# Substitutions in a minibinder against the toxin RelE

A lysine projects from a helix in the binding site of the addiction module toxin RelE from Bacteroidota. In the starting complex, it met aromatic, aliphatic, amide and acidic side chains of a 94-residue minibinder. All structures and binding effects described here were predicted by computation, and none was measured in a laboratory.

Target sequence: MSFNINYTPFFEKEFKKLYKKHRSLKDDLNKLINQLAENPQAGESIGNDCYKIRMSISSKGKGKSGGARIITHVKFVNEKVFLVSIYDKSDISTIAEEQILIRLQNIK

Starting binder sequence: LSEAERVRRYRKPGRLIARQIRSALAEVTPEDMSPERLARVEKRFSAIMARVEASNDLAELISLGNQLEQVNVEVLSALYDNFDQAANEFLSSQ

Predicted complex (target, then binder):
């Protein structure tokens, strides 16, 4: 069973911001998306059917650990995974739960 | 869980999103946004933040947070939408 990956406007803009700085990000995300379609609950559960997934930024060098974090929201009934946020861990430590909840109100 | 606690919790993201918007606005050039458009965005942003700091209404604070996310998207779009066609093609390929 394969889930459909959906981008939120928030994720799209954050992705473009990071992609300008990190040119591997397109390829890095594409690999993660393929995994996520088959395993929609990948990552650490953070409540509200949301997960935090670690993703290496390959153009930074040095292995697959560290780099970016992606916040997902899974709508199991619809077989969809929404990408809510992407950020570089070196830029911010995390996204606040209340900001995630506000973003979820734009996902119907 | 009290109403007062929920109000405090939802004012916090307004302030956090506002810091993100200010950081993005500091990067804006006239090529990203016309001076007229920038002035409208800054006026809207300031008006929203005045309400965030004054409101004690949970529903209003949630709505203001959403309005701030829309401002954030608009500013980031101005900075990054036209930078690289490859990103646009990738995002649209789903």

That lysine, target Lys16, lay in a basic stretch with Lys13, Lys17, Lys20 and Arg23, which was covered by binder helices 3 and 4 and the loop between them. Binder helix 1 rested on a separate patch around target Glu98, Gln99 and Ile102. Each candidate carried one substitution and was compared with the reference, the best design up to that point.

## Leu91Phe

Leu91Phe, in binder helix 4, was predicted to boost binding. Leucine had packed against target Tyr7, Glu12, Phe15 and Lys16. Phenylalanine kept these neighbours and also reached target Phe11, while binder Phe90 exchanged its contact with target Phe15 for one with Tyr7. The larger ring may have fitted this aromatic patch more fully, at least in the starting design. The candidate became the reference.

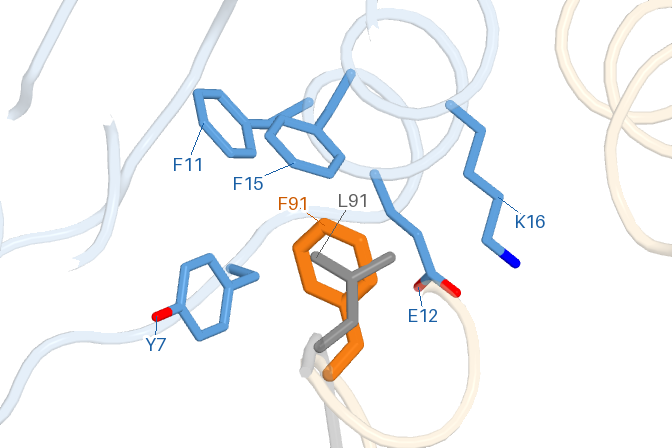
Leu91Phe, with the old side chain in gray, the new one in orange, and target Tyr7, Phe11, Glu12, Phe15 and Lys16 in blue. Only one of the repeated predictions is pictured each time, with dashes for its possible hydrogen bonds; some don't hold up in repeat predictions, and the text doesn't count them.

## Gln70Phe

With Gln70Phe in binder helix 3, the modelled interaction got stronger. Glutamine had only grazed target Asn106, whereas phenylalanine packed against Pro9, Phe10 and Asn106. Proline and phenylalanine rings offer good nonpolar surfaces for an aromatic partner, so the gain probably came from covering a patch that glutamine had left underused. The substitution was carried forward.

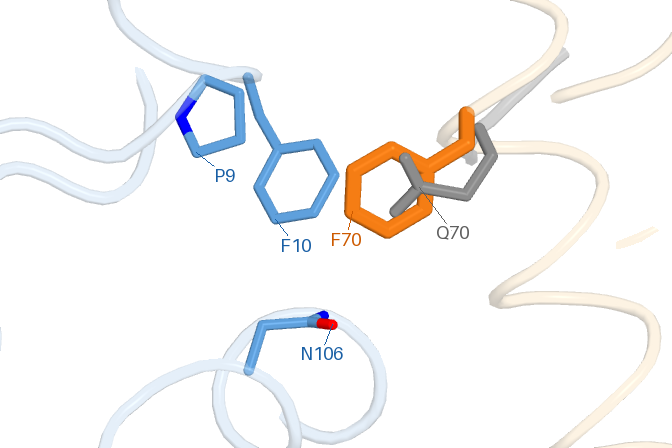
Gln70Phe beside target Pro9, Phe10 and Asn106.

## Ala87Gln

Ala87Gln, in binder helix 4, was predicted to diminish binding sharply. Both side chains lay against target Tyr19, so the contacts alone did not explain the loss. One possibility is that the helix approached the target too closely here to accommodate a longer, polar side chain. Alanine was retained.

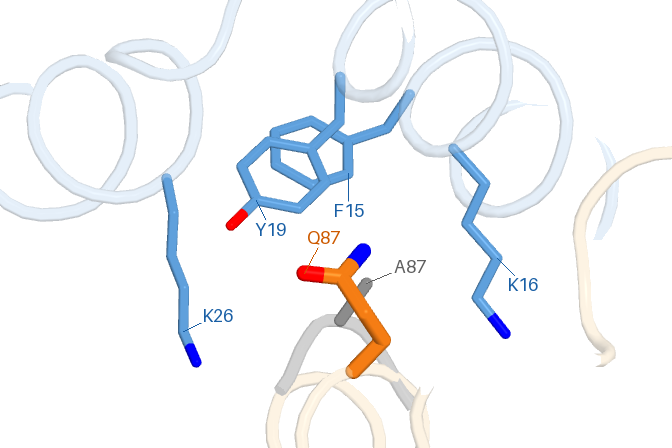
Ala87Gln with target Phe15, Lys16, Tyr19 and Lys26.

## Asp81Asn

The predicted effect of Asp81Asn, in binder helix 3, was strongly negative. Aspartate had formed salt bridges with target Lys13 and Lys16, but asparagine held no lasting contact with the target. Packing was also lost between binder Ser77 and target Lys13, binder Tyr80 and target Lys16, and binder Ile17 and target Gln99.

Asparagine is nearly the same size as aspartate but is neutral, which points to charge as the cause. The carboxylate may also have held the flexible lysines where neighbouring binder residues could pack against them. The reference kept Asp81.

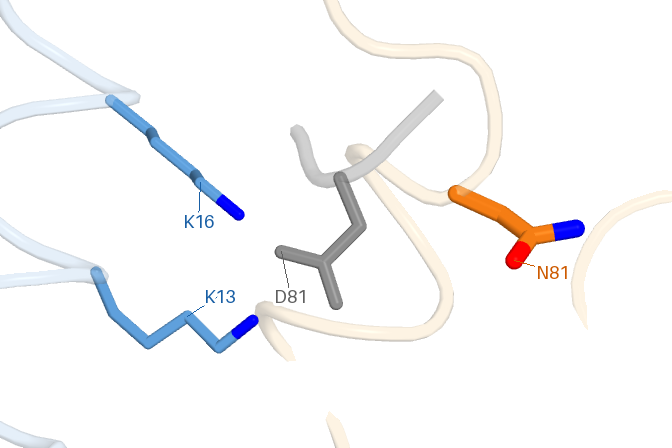
Asp81Asn with target Lys13 and Lys16.

## Asn88Gln

Asn88Gln, in binder helix 4, was expected to reduce affinity. Asparagine had made a hydrogen bond to target Lys16, which glutamine merely brushed. Both end in an amide, so the extra methylene probably moved that group out of bonding position. The candidate was set aside.

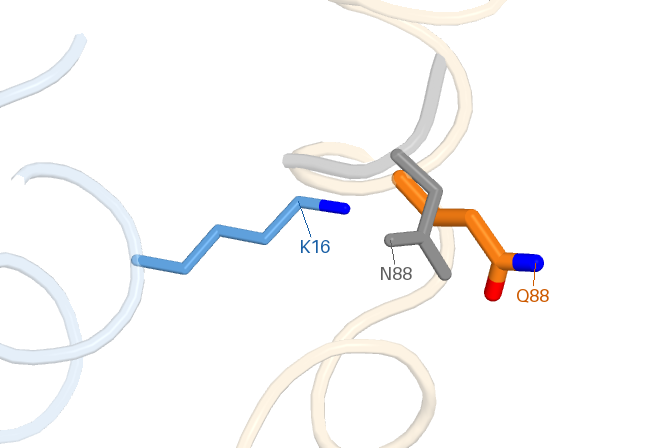
Asn88Gln beside target Lys16.

## Pro13Ala

Pro13Ala, in binder helix 1, was expected to enhance affinity. Proline had touched target Glu98, Gln99 and Ile102, while alanine touched only Glu98, so added contact could not account for the gain. Proline lacks the backbone NH needed for regular helical hydrogen bonding, and its removal may have let the helix settle more favorably. This candidate, which also carried Phe70 and Phe91, became the reference.

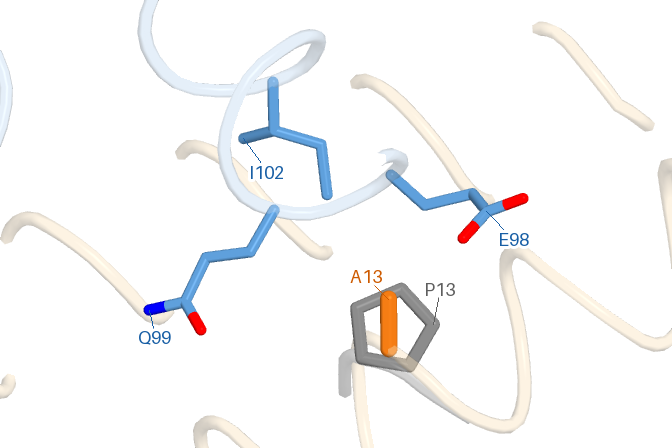
Pro13Ala with target Glu98, Gln99 and Ile102.

## Leu16Ala

Leu16Ala, also in binder helix 1, left predicted binding about the same. Leucine had made only glancing contact with target Ala96, and alanine had no persistent target partner. The larger side chain apparently contributed little at this edge of the interface. The reference was unchanged.

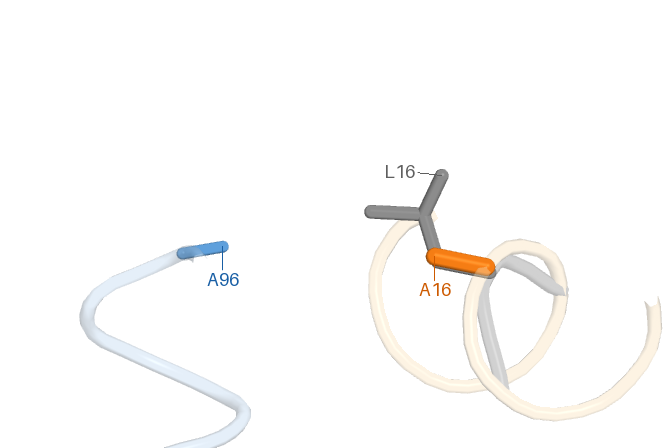
Leu16Ala near target Ala96.

## Phe83Val

The modelled interaction held steady with Phe83Val, at the end of binder helix 3. In the reference, the ring lay against target Lys16, Tyr19 and Lys20, of which valine reached only Tyr19. Packing against the lysines from this position therefore seemed dispensable. Valine was not adopted.

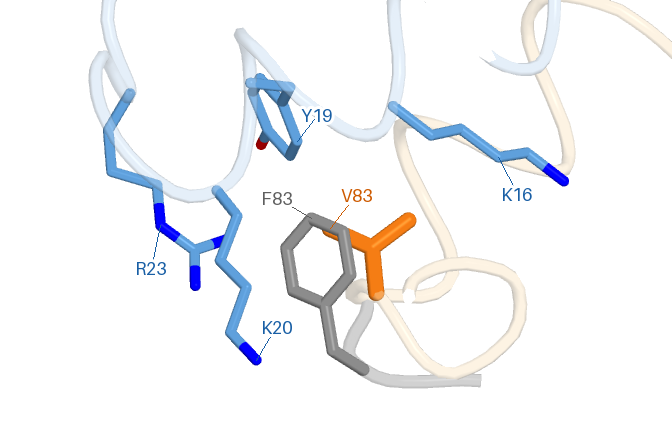
Phe83Val with target Lys16, Tyr19, Lys20 and Arg23.

## Gln94Phe

Gln94Phe, at the binder's C-terminus, had a roughly neutral predicted effect. Glutamine had rested on target Tyr7, while phenylalanine spread across target Ile5, Asn6, Tyr7, Ile33 and Leu83. Binder Phe91 gained a backbone hydrogen bond with target Tyr7, and binder Ala87 gained contact with target Lys16.

However, binder Phe90 lost its packing with target Tyr7, binder Phe91 lost its packing with target Lys16, and binder Asp81 came close to the similarly charged target Glu12. These changes may have cancelled the gains, or a mobile terminal residue may have been a poor anchor. Gln94 stayed.

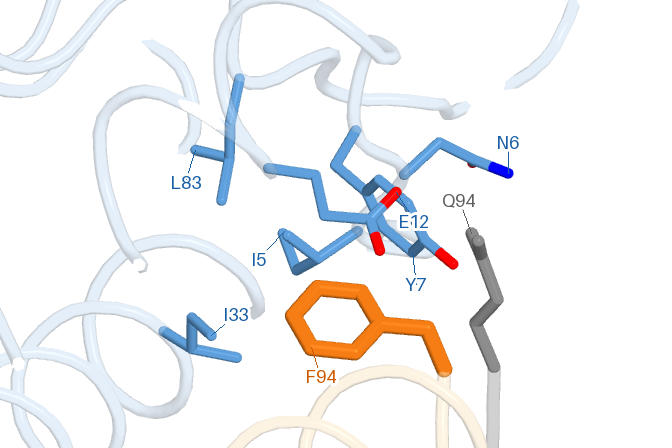
Gln94Phe with target Ile5, Asn6, Tyr7, Glu12, Ile33 and Leu83.

## Leu76Tyr

With Leu76Tyr in binder helix 3, the modelled interaction got weaker. Tyrosine preserved leucine's contact with target Lys13 and extended to Lys17. Elsewhere, binder Tyr10 and Asn72 gained packing with target Leu101 and Lys13, respectively, and binder Asn66 formed a hydrogen bond to the backbone of target Ile102.

In exchange, binder Gln20 lost its hydrogen bond to target Gln99, and binder Ala13 and Ser77 lost contact with target Glu98 and Lys13, respectively. Such scattered changes suggest that the bulkier ring shifted the binder into a poorer fit. Leucine was retained.

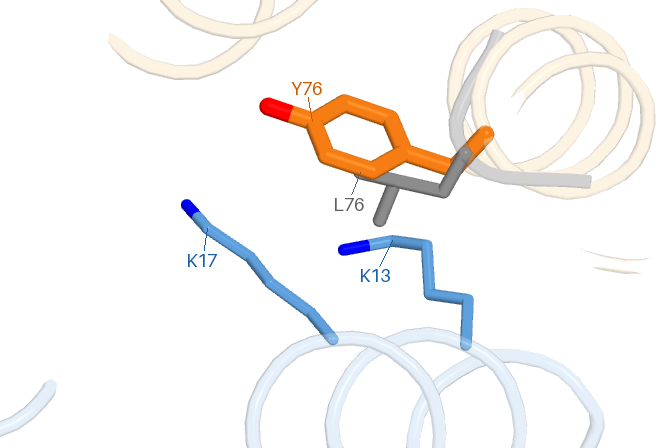
Leu76Tyr beside target Lys13 and Lys17.

## Ala13Ile

Ala13Ile, in binder helix 1, was predicted to make little difference to binding. Isoleucine kept alanine's contact with target Glu98 and added Gln99, but Gln99 lost both its packing with binder Ile17 and its hydrogen bond with binder Gln20. The larger nonpolar side chain seemed to trade one set of contacts for another. The reference kept alanine.

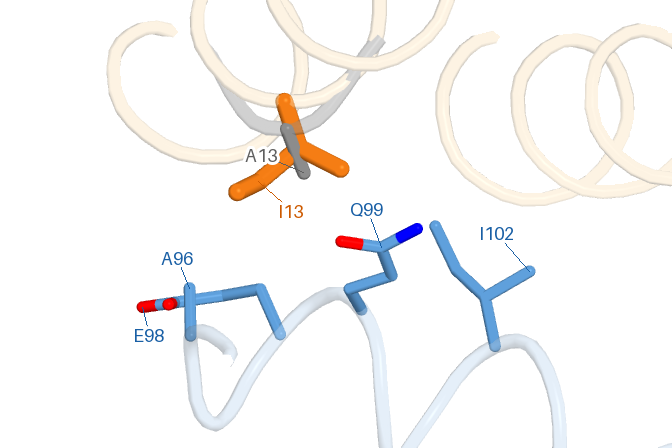
Ala13Ile with target Ala96, Glu98, Gln99 and Ile102.

## Phe91Leu

Phe91Leu restored the starting residue in binder helix 4, with no appreciable change in expected affinity. Leucine gave up target Phe11 but still touched Tyr7, Glu12, Phe15 and Lys16. Binder Phe90 switched back from target Tyr7 to Phe15, and binder Ser77 gained a hydrogen bond to target Lys13. The earlier advantage of phenylalanine was thus not seen in a binder carrying Phe70 and Ala13, and may have depended on the rest of the design. Phe91 remained in the reference.

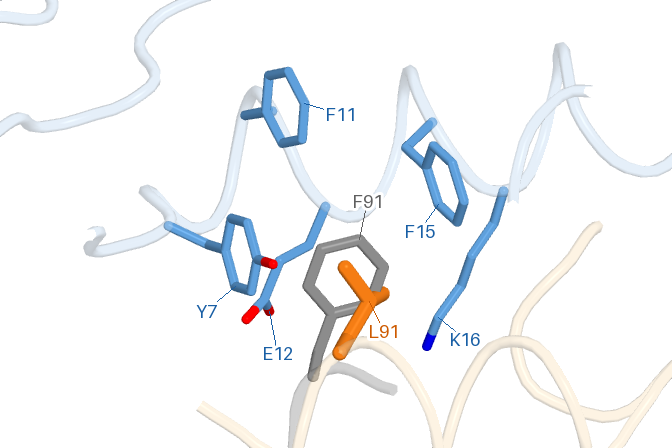
Phe91Leu with target Tyr7, Phe11, Glu12, Phe15 and Lys16.

## Phe83Ile

For Phe83Ile, in binder helix 3, the predicted effect was negligible. Isoleucine maintained the ring's contacts with target Tyr19 and Lys20 but not with Lys16. Together with the valine result, this suggested that a smaller hydrophobic residue served about as well as an aromatic one. The substitution was not carried forward.

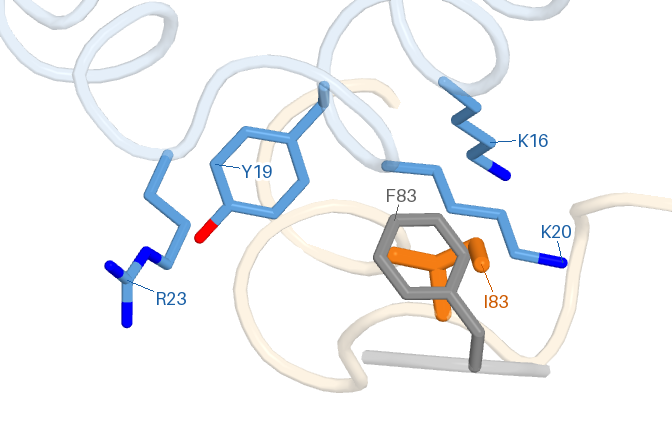
Phe83Ile with target Lys16, Tyr19, Lys20 and Arg23.

## Asp84Ala

Asp84Ala, in the loop between binder helices 3 and 4, left the modelled interaction about as strong as before. Aspartate had packed against target Tyr19 and formed a salt bridge with Arg23, whereas alanine touched target Lys16. Binder Ala87 gained contacts with target Phe15 and Lys16, and binder Phe83 parted from target Tyr19. The salt bridge may have been worth little, as is common for ion pairs open to water, or the new packing may have compensated. Aspartate was kept.

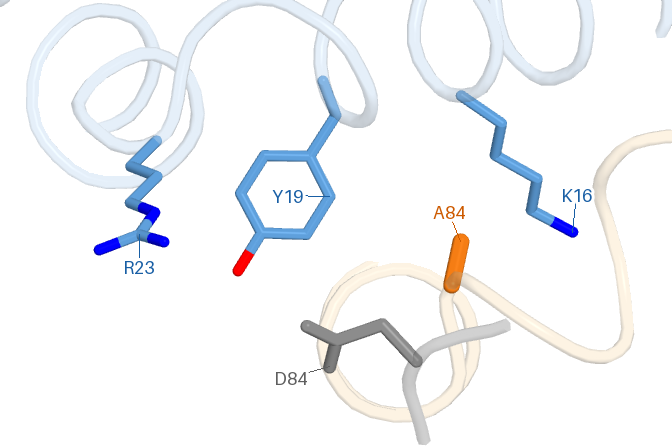
Asp84Ala with target Lys16, Tyr19 and Arg23.

## Asp84Glu

At the same binder position, Asp84Glu was expected neither to enhance nor to reduce affinity. Glutamate stayed against target Tyr19 but, despite its charge, did not preserve the salt bridge to Arg23. This supported the inference that the bridge mattered much less than those of binder Asp81. The reference stood.

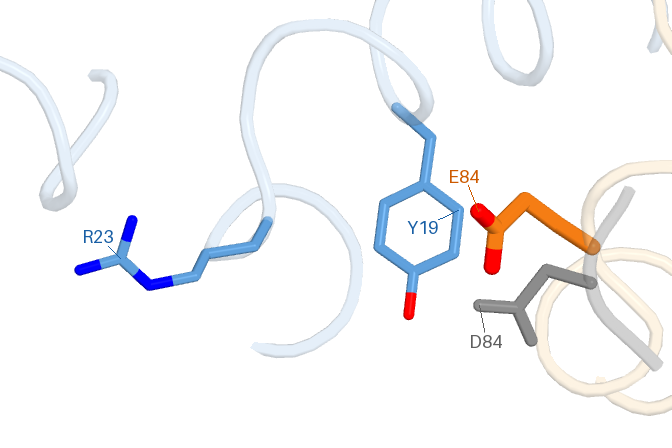
Asp84Glu beside target Tyr19 and Arg23.

## Phe91Arg

Predicted binding was essentially unchanged by Phe91Arg in binder helix 4. Phenylalanine had lain against target Tyr7, Phe11, Glu12, Phe15 and Lys16, yet arginine only skimmed Tyr7, and binder Gln94 lost its contact with that tyrosine. The contacts did not explain this tolerance, although it suggested that the reference relied little on the end of helix 4. Arginine was not adopted.

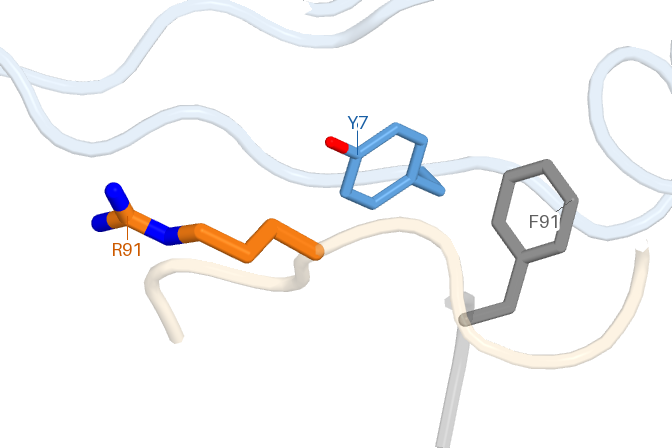
Phe91Arg near target Tyr7, with the old binder superimposed on the new pose.

## Phe90Val

Phe90Val, in binder helix 4, had little predicted effect. The ring had contacted target Tyr7, Lys26, Leu29 and Asn30, while valine contacted Phe15 and Lys26. Binder Phe83 lost its packing with target Tyr19, but binder Glu89 formed a salt bridge with target Lys26, which may have offset the smaller hydrophobic surface. Phenylalanine was retained.

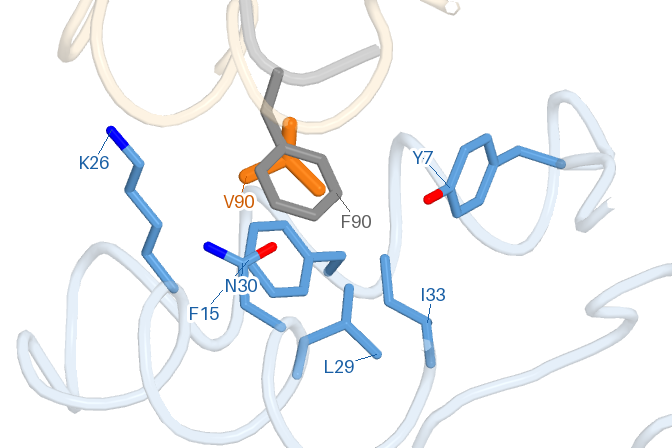
Phe90Val with target Tyr7, Phe15, Lys26, Leu29, Asn30 and Ile33.

## Ala13Glu

Ala13Glu, in binder helix 1, was predicted to diminish binding greatly. Alanine had sat against target Glu98, but the new candidate could not be placed reliably on the target, leaving its contacts unknown. Repulsion from target Glu97 and Glu98 is a plausible cause, since the bulky but uncharged isoleucine had been tolerated. The substitution was discarded.

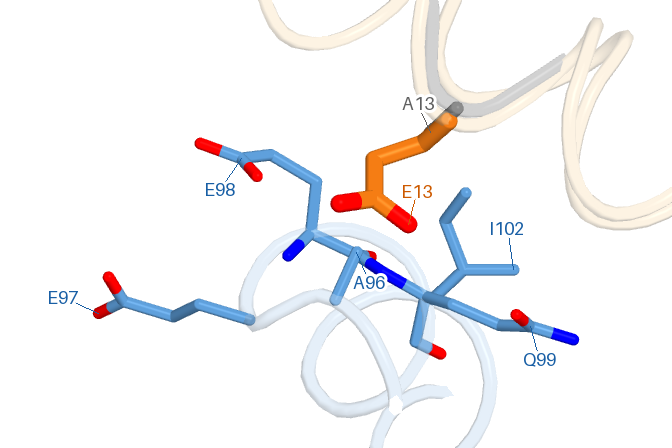
Ala13Glu superimposed on the earlier design's pose, with target Ala96, Glu97, Glu98, Gln99 and Ile102.

## The design with Pro13Ala, Gln70Phe and Leu91Phe

The best design overall combined Pro13Ala, Gln70Phe and Leu91Phe. Its modelled interaction was far stronger than that of the starting binder, and its interface was predicted with confidence.

Final binder sequence: LSEAERVRRYRKAGRLIARQIRSALAEVTPEDMSPERLARVEKRFSAIMARVEASNDLAELISLGNQLEFVNVEVLSALYDNFDQAANEFFSSQ

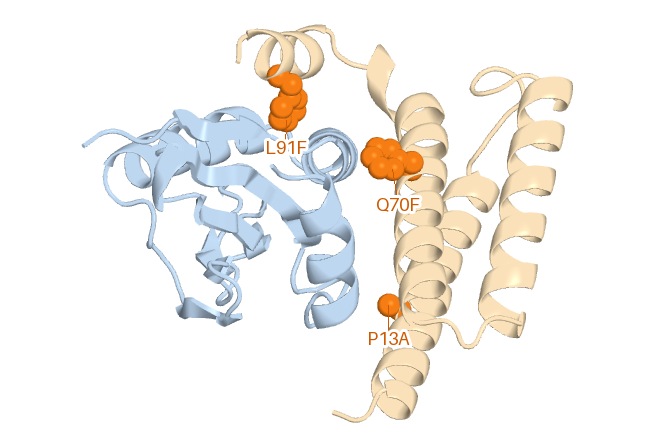
The final complex, with the target in pale blue, the binder in pale orange and the side chains that differ from the start as orange spheres.

## What the predictions favor against RelE

Along the target's basic helix, the predictions favored a negative charge at binder position 81, where aspartate paired with target Lys13 and Lys16. Nearby, they favored binder Asn88 as a hydrogen-bond partner for target Lys16, a small alanine at binder position 87 against target Tyr19, and leucine over tyrosine at binder position 76. They also favored phenylalanine at binder position 70, covering target Pro9 and Phe10, and alanine or isoleucine at binder position 13, facing target Glu98.

Binder positions 16, 83, 84, 90 and 94 tolerated the substitutions tried, as did position 91 in the improved design, and extra contacts alone did not ensure stronger predicted binding. The changes to avoid in the binder were neutralizing Asp81, lengthening Ala87 or Asn88 to glutamine, enlarging Leu76 to tyrosine, and placing proline or a negative charge at position 13.